A nanobody against a bacterial DUF3368 domain-containing protein

The starting design is a 118-residue nanobody that sits against a bacterial DUF3368 domain-containing protein, mainly through its CDR2 and CDR3 loops. All structures here are computed, and each change in binding is a model's estimate rather than a measurement. Residues are numbered sequentially along each chain, not by an antibody scheme.

Target: MIVISNTGPLVALAKLDRMDLLNQLVPDGVFIPHIIQRELWAKSSFESAALEAALDGFIQVRSKPETVPVAVELATMYLDEGEKQVVRLAASLDEPLFVLLDDNAGRKAAQKLDLAITGTAGLLVSAKKQGLIPAVIPLLEALRTHGYWLSDELVEHVRRLVKE

Starting design: QVQLVESGGGLVQPGGSLRLSCVDSRSNISRYVANWYRQAPGKERELVAALGLLGRAFYADSVKGRFTISRDNAKNTVYLQMRDLKPEDTAVYYCNLILDGYITPSPWGQGTQVTVSS

Backbone model:
């Protein structure tokens, strides 16, 4: 399965210096629409060499669709432009895929379209289950110190799920 | 831990039909993306069908129009209806489940053998 990604999860992995996890978990490819590439490029001038290396390497750009079915338009019309293009691109593909999204509005739109979804926490849980990391909770706490907002409820849910 | 049990395979002639079943011992497959894979001798395991939570389906080009993936949440069962079977469909068929929000599939079961020969 491939991944269609939003900005937030990629920045989070870059802040953890764990972009390698995404490449290992998703060998079939990671794709972003052009608007996400521009958002990441602007951040990479201030964030991380690892993010720049990924954008020059395993992360590839795909063109958003010019038109979408009415159901896709309605589900996505009130999203910010980045999320809108991510969800519309994913909905246009006839491929097995996951959408990588952390924001509630984007996730709800993807769910209405029956797109498979994961987020930053879900990737880290999957990485532990595959033996790529020893623990998830330390990485979630590290994201908080980088200013990434994670609710106590989310962290405790993950802690119970991974038995840490 | 969950163990998936595949069944419904067998020997069939070209043009024949089979329905594969995959039963999960967990009580709630409605929260999972369901997949069917196959592995022919000497080949890598390949995805043949995937089913979203609300019925969005993917099919590999080689089976499109001949295979139908479905689920019955009440029976905790995933199906693969195979029609117009061809010798190249000969493989061991596996199902797996991916919990919504994650990307790691369930452990592989034993699979079910499908053999298409005259």
């Amino acid at each position: 399965m491939i991944v269609i990604s939003n900005t937030g999860p990629l920045v989070a992995l870059a802040k953890l210096d764990r972009m390698d996890l995404l490449n290992q978990l998703v060998p079939d490819g990671v794709f972003i629409p052009h608007i996400i590439q521009r958002e990441l490029w602007a951040k990479s001038s201030f964030e991380s060499a690892a993010l720049e290396a990924a954008l020059d390497g395993f992360i590839q750009v795909r063109s958003k669709p010019e038109t979408v079915p009415v159901a896709v338009e309605l589900a996505t019309m009130y999203l910010d432009e980045g999320e809108k293009q991510v969800v519309r691109l994913a909905a246009s593909l006839d491929e097995p895929l996951f959408v990588l999204l952390d924001d509630n509005a984007g996730r709800k739109a993807a769910q209405k379209l029956d797109l498979a979804i994961t987020g930053t926490a879900g990737l880290l849980v999957s990485a532990k289950k595959q033996g790529l990391i020893p623990a998830v909770i330390p990485l979630l706490e590290a994201l908080r110190t980088h200013g990434y907002w994670l609710s106590d409820e989310l962290v405790e849910h993950v802690r119970r799920l991974v038995k840490e | 831990q969950v163990q998936l049990v595949e069944s419904g395979g067998g020997l069939v002639q070209p043009g024949g039909s089979l329905r594969l079943s995959c039963v999960d011992s967990r009580s709630n497959i409605s929260r999972y993306v369901a997949n069917w894979y196959r592995q022919a001798p000497g080949k890598e395991r390949e995805l043949v069908a995937a089913l979203g939570l609300l019925g969005r389906a993917f099919y590999a080009d080689s089976v499109k129009g001949r295979f139908t993936i479905s689920r019955d949440n009440a029976k905790n069962t995933v199906y693969l209806q195979m029609r117009d079977l061809k010798p190249e469909d000969t493989a061991v068929y596996y199902c797996n489940l991916i919990l919504d929000g994650y990307i790691t599939p369930s452990p592989w079961g034993q699979g079910t053998q499908v053999t298409v020969s005259s």

In CDR2, binder residues L53 through R56 make backbone hydrogen bonds to the target's D114, while F58 lies against the target loop from D94 to P96. From the framework, L47 touches target P96 and K64 forms a salt bridge with target D94. In CDR3, binder I98 meets the target's F98, G101 hydrogen-bonds to target I117 and T118, and Y102, I103 and T104 rest along the target helix spanning G122 to Q130. Each variant is built on the working design, the best so far, and compared with it.

The first variant combines A50F in CDR2 with I98Y in CDR3, and its predicted grip on the target is tighter than before. Binder A50 only grazes target M1, whereas the phenylalanine ring reaches both M1 and P96. The tyrosine keeps isoleucine's contact with target F98 and adds M1. Covering more of this nonpolar patch may explain the gain, though this comparison cannot divide the credit. Both edits enter the working design.

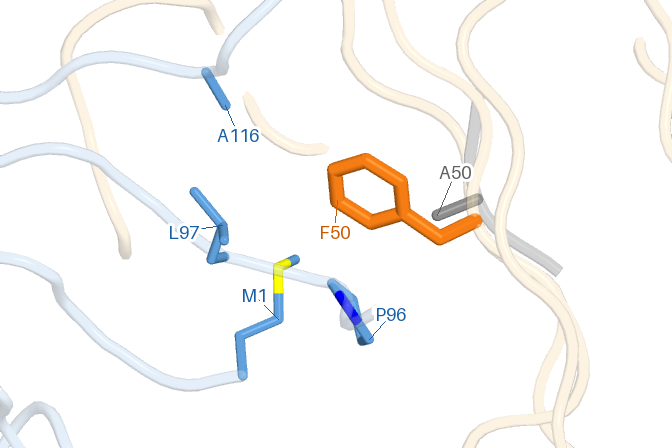
A50F beside target M1, P96, L97 and A116, with the old side chain gray, the new one orange and target residues blue. In every panel, a dashed line is a polar contact in that particular model; the text goes by what most predictions agree on, which may be fewer bonds.

The next variant pairs R56V in CDR2 with G101Y in CDR3, and it is predicted to bind far more weakly than the working design. Binder R56 hydrogen-bonds to the backbone of target A91 and lies along D114 and L115, while G101 pairs backbone to backbone with target I117. Valine has no polar tip, and tyrosine needs much more room than glycine. The model cannot place this variant with confidence, so its contacts are unknown and neither edit can be singled out. Both are dropped.

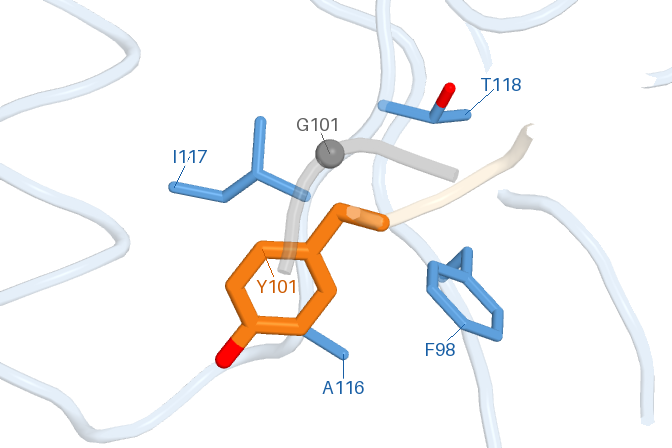
G101Y, with the variant laid onto the earlier design's pose, near target F98, A116, I117 and T118.

Once I103H is made in CDR3, the binder is expected to grip the target more loosely. The isoleucine nestles among target L25, F98, T118 and L123. Histidine keeps only F98 and the backbone hydrogen bond to target S126. A flat, polar ring seems a poor match for this largely hydrophobic pocket, and I103 stays.

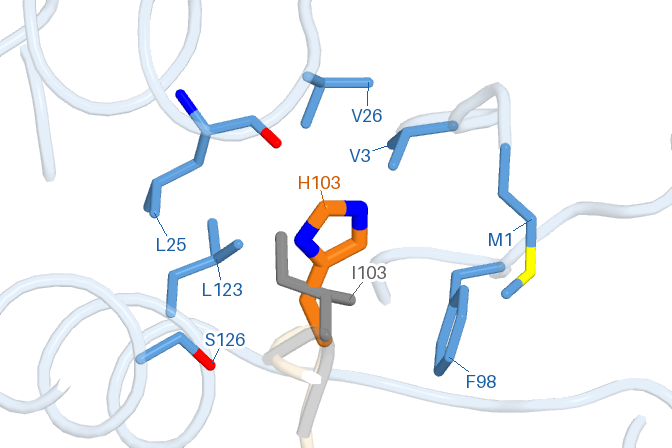
I103H among target L25, V26, F98, L123 and S126.

In silico, G101I should lower affinity for the target. The glycine's hydrogen bonds to target I117 and T118 give way to glancing contact. Its neighbors suffer too: binder Y102 loses target G122, and T104 loses its packing and one hydrogen bond at target S126. Having no side chain probably lets glycine bring CDR3 close to the target, so it is kept.

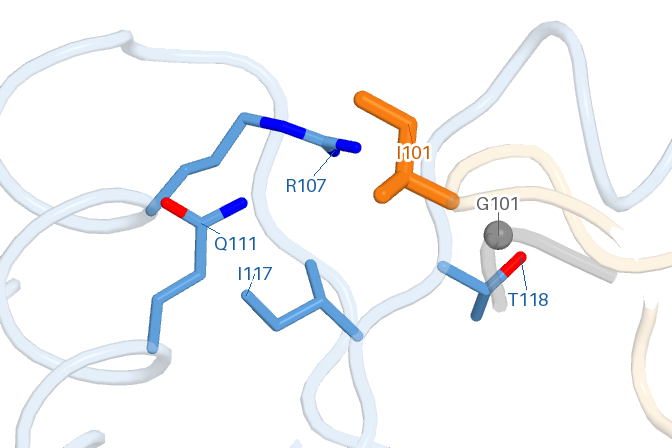
G101I near target R107, Q111, I117 and T118.

The Y102L variant's modelled grip is tighter than before. Both side chains at this CDR3 position rest on target G122 and V125, but leucine touches K129 where tyrosine touches L161. A compact aliphatic group may sit more comfortably on the helix, between valine and the carbon chain of lysine, though this exchange of partners does not settle the cause. L102 joins F50 and Y98 in the working design.

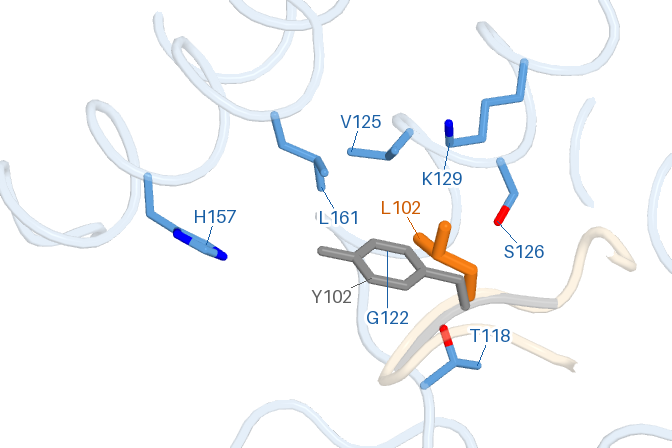
Y102L against target G122, V125, K129 and L161.

Set against that working design, the R56Q variant is predicted to bind far more weakly. The arginine at this stage hydrogen-bonds to the backbones of target A91 and L93 and lies along D114 and L115. Glutamine retains only the D114 contacts. It can donate hydrogen bonds, but it is shorter and uncharged, and apparently cannot stand in for arginine's long arm. R56 stays.

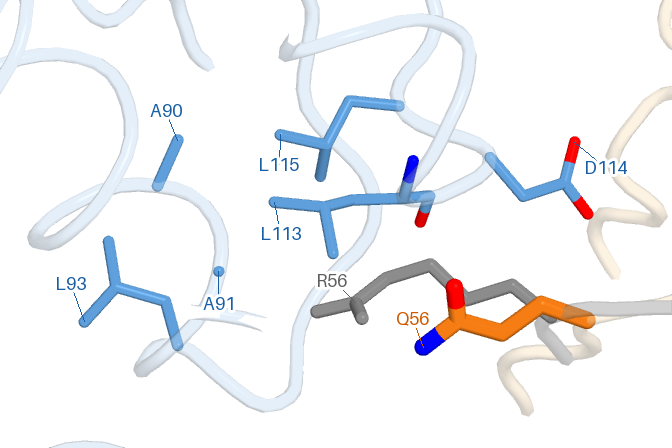
R56Q near target A91, L93, D114 and L115.

With Y98Q in place, the binder is expected to hold the target more loosely. Glutamine still touches target F98 but loses M1, and binder I103 slips away from target L25. Elsewhere, binder G101 regains a backbone hydrogen bond with target I117 that the working design lacks, and T104 picks up target K129, without making up the difference. A polar amide likely suits this greasy patch poorly, and the edit is set aside.

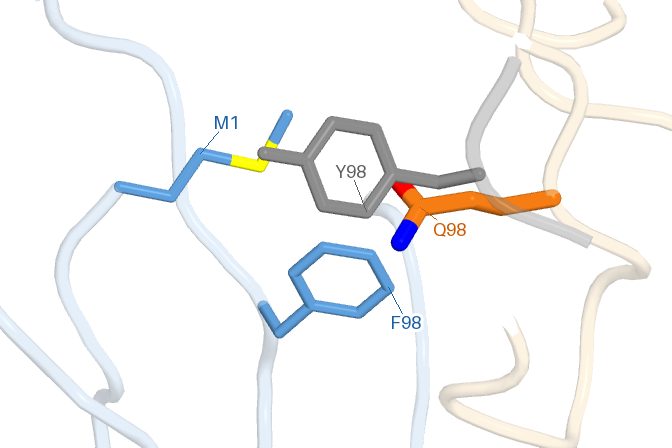
Y98Q beside target M1 and F98.

By computation, F58Y should leave affinity about where it is. Either ring at this CDR2 position lies against target D94, E95 and P96. The added hydroxyl finds no hydrogen-bond partner on the target, which suggests that the ring itself makes the useful contact. The working design keeps F58.

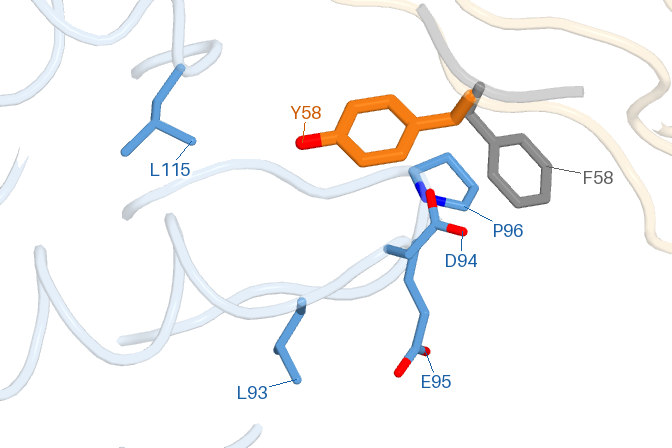
F58Y against target D94, E95 and P96.

The L53M variant's predicted grip is hardly tighter or looser than before. Leucine and methionine both make just a backbone hydrogen bond to target D114. Swapping one nonpolar side chain for another would be expected to matter little when neither packs against the target. L53 remains.

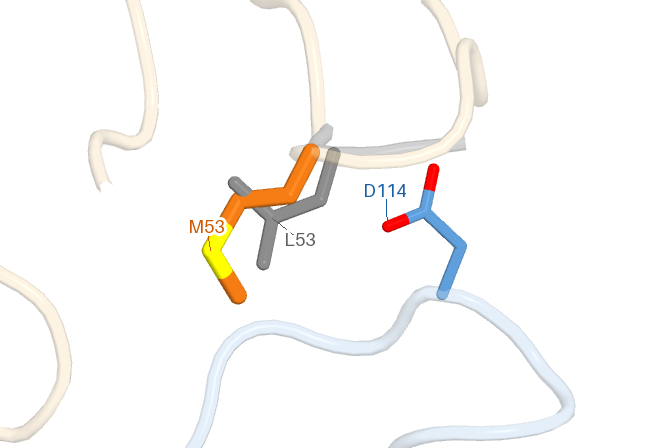
L53M near target D114.

With L54I and G55F together in CDR2, the variant and the working design are predicted to bind about equally. Isoleucine repeats leucine's packing and backbone hydrogen bond at target D114. Phenylalanine keeps glycine's hydrogen bond and adds packing on target L113 and D114, and the G101 bond to target I117 and the T104 contact with target K129 appear again. Extra contacts need not bring a predicted gain, and neither edit is carried forward.

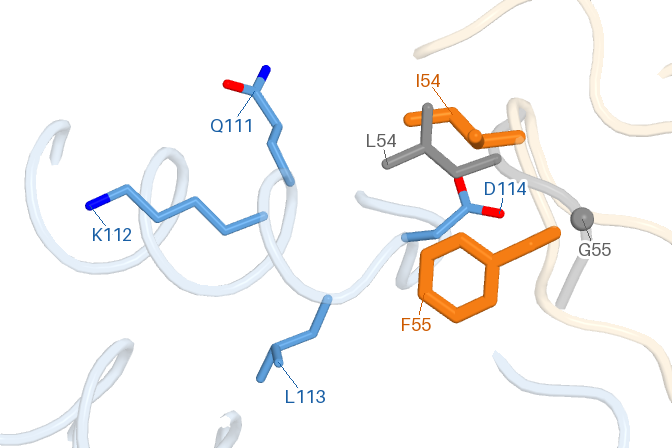
L54I and G55F near target Q111, K112, L113 and D114.

Once R56M is made, the modelled binder grips the target more loosely. Methionine holds on to target D114 but gives up L115 and the hydrogen bonds to A91 and L93. It is long and flexible like arginine, yet offers nothing to donate to a backbone carbonyl, so a long chain alone seems insufficient. The edit is rejected.

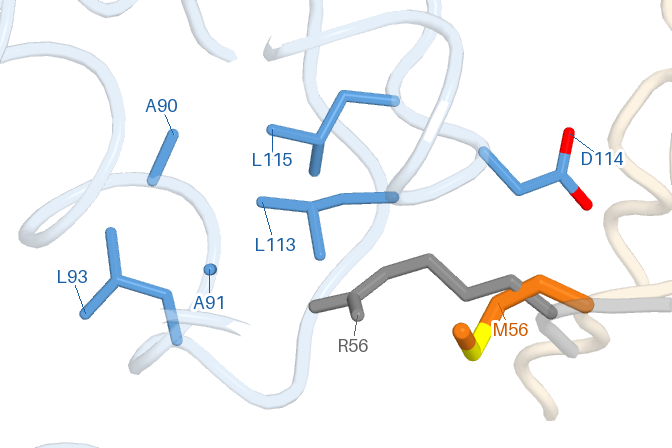
R56M near target A91, L93, D114 and L115.

In the model, Y98K should reduce affinity. Like glutamine, lysine touches target F98 and loses M1, and the same additions at binder G101 and T104 fail to compensate. Two polar replacements now point to a preference for a hydrophobic side chain that meets both target residues. Y98 stays in the working design.

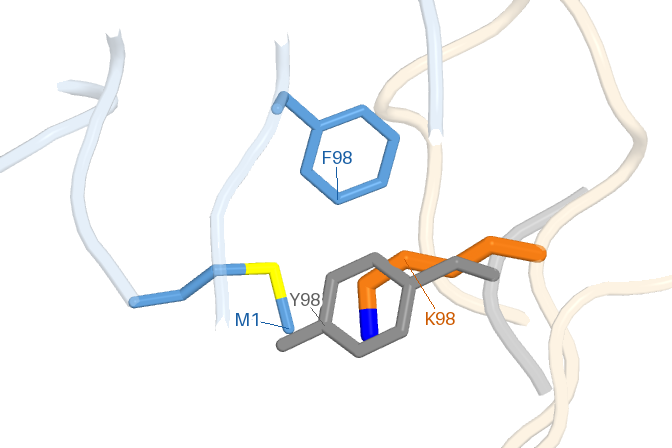
Y98K beside target M1 and F98.

The G55K variant's computed grip is much the same as before. Lysine preserves the backbone hydrogen bond to target D114, but forms no salt bridge with it despite the opposite charges. This position appears to work through its main chain and to tolerate quite different side chains. The glycine is retained.

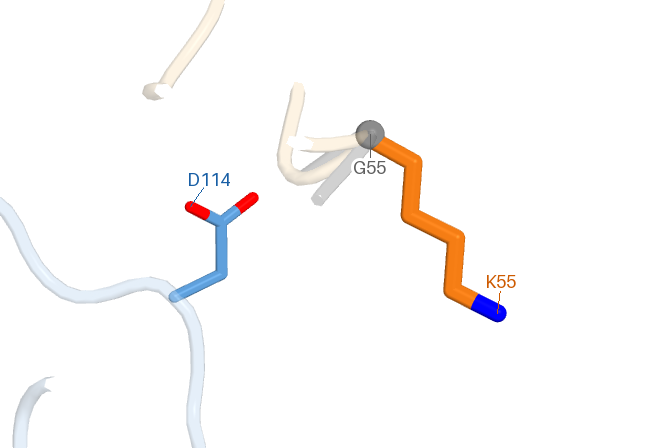
G55K near target D114.

Compared with the working design, the R56I variant is predicted to bind far more weakly. Short, branched isoleucine keeps the contacts with target D114 and loses A91, L93 and L115, just as glutamine and methionine do. That shared loss suggests that arginine's reach and hydrogen-bonding tip are needed together, though the contacts do not explain why methionine costs less. R56 is kept.

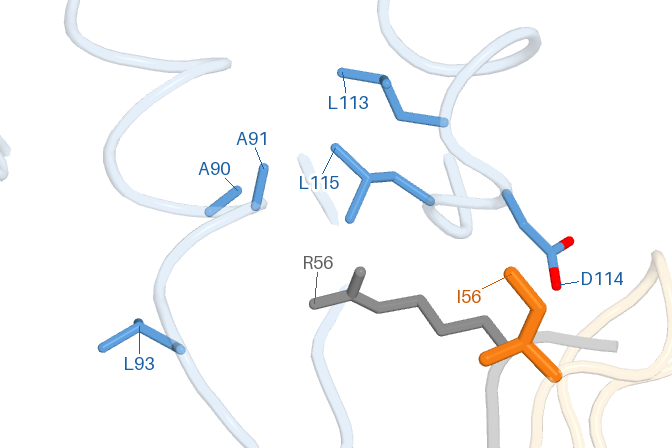
R56I near target A91, L93, D114 and L115.

After N35H, an edit in CDR1, the binder is expected to grip more loosely. Asparagine and histidine each only brush target M1, but binder Y98 loses its own packing on M1, even as G101 and T104 gain their contacts with target I117 and K129. The larger ring may disturb its neighbors around M1, an indirect cost. N35 stays.

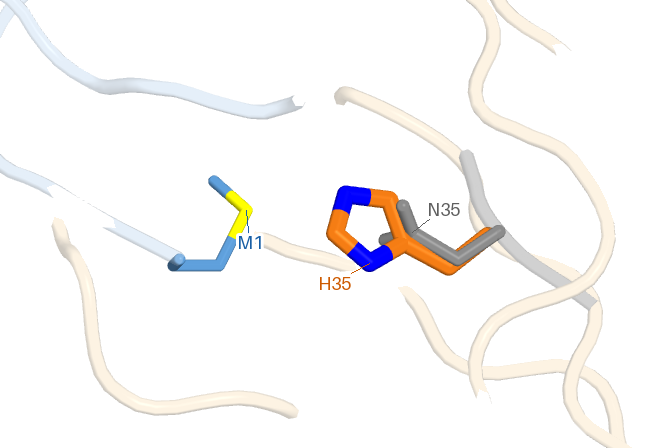
N35H near target M1.

In silico, Y98I should raise affinity for the target. It restores the starting residue, which now touches both target M1 and F98, as tyrosine does. Binder G101 regains its bond to target I117, while R56 loses the one to target L93. The I117 bond also appears in variants with weaker predicted binding, so the contacts do not fully explain the gain. The patch seems to need a hydrophobic group but not a ring, and the earlier paired improvement probably comes from A50F. The edit is kept.

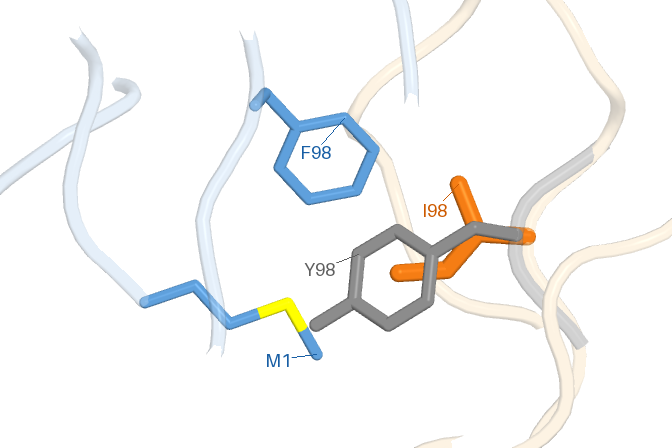
Y98I beside target M1 and F98.

This is the best design overall. It differs from the start only by A50F and Y102L, has a confidently modelled interface, and is predicted to bind far better.

Final design: QVQLVESGGGLVQPGGSLRLSCVDSRSNISRYVANWYRQAPGKERELVAFLGLLGRAFYADSVKGRFTISRDNAKNTVYLQMRDLKPEDTAVYYCNLILDGLITPSPWGQGTQVTVSS

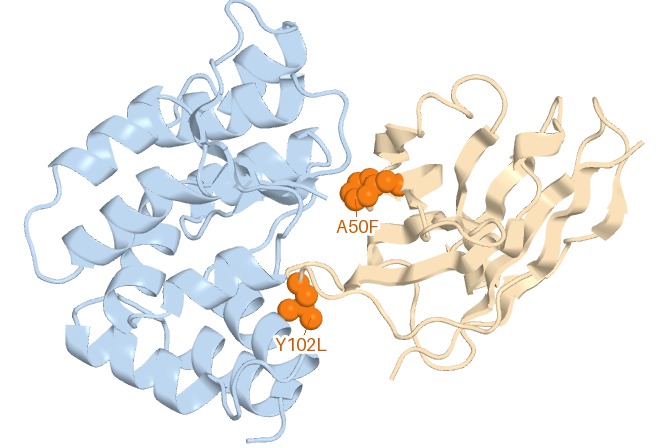
The final complex, with the target pale blue, the binder pale orange and the side chains changed from the start as orange spheres.

For this target, the predictions favor hydrophobic cover over M1, P96 and F98, supplied by phenylalanine at binder position 50 and isoleucine at 98. They favor leucine at binder 102 on the helix at target G122, V125 and K129, and isoleucine at 103 in the pocket lined by target L25, F98 and L123. Arginine at binder 56 should stay to reach the backbone of target A91, and glycine at 101 to keep CDR3 close to target I117 and T118. Either tested aromatic ring serves at binder 58, and positions 53 to 55 tolerate the changes tried while keeping their backbone bonds to target D114. What the predictions disfavor is replacing R56, adding bulk at 101, putting polar side chains at 98 or 103, and introducing histidine at 35.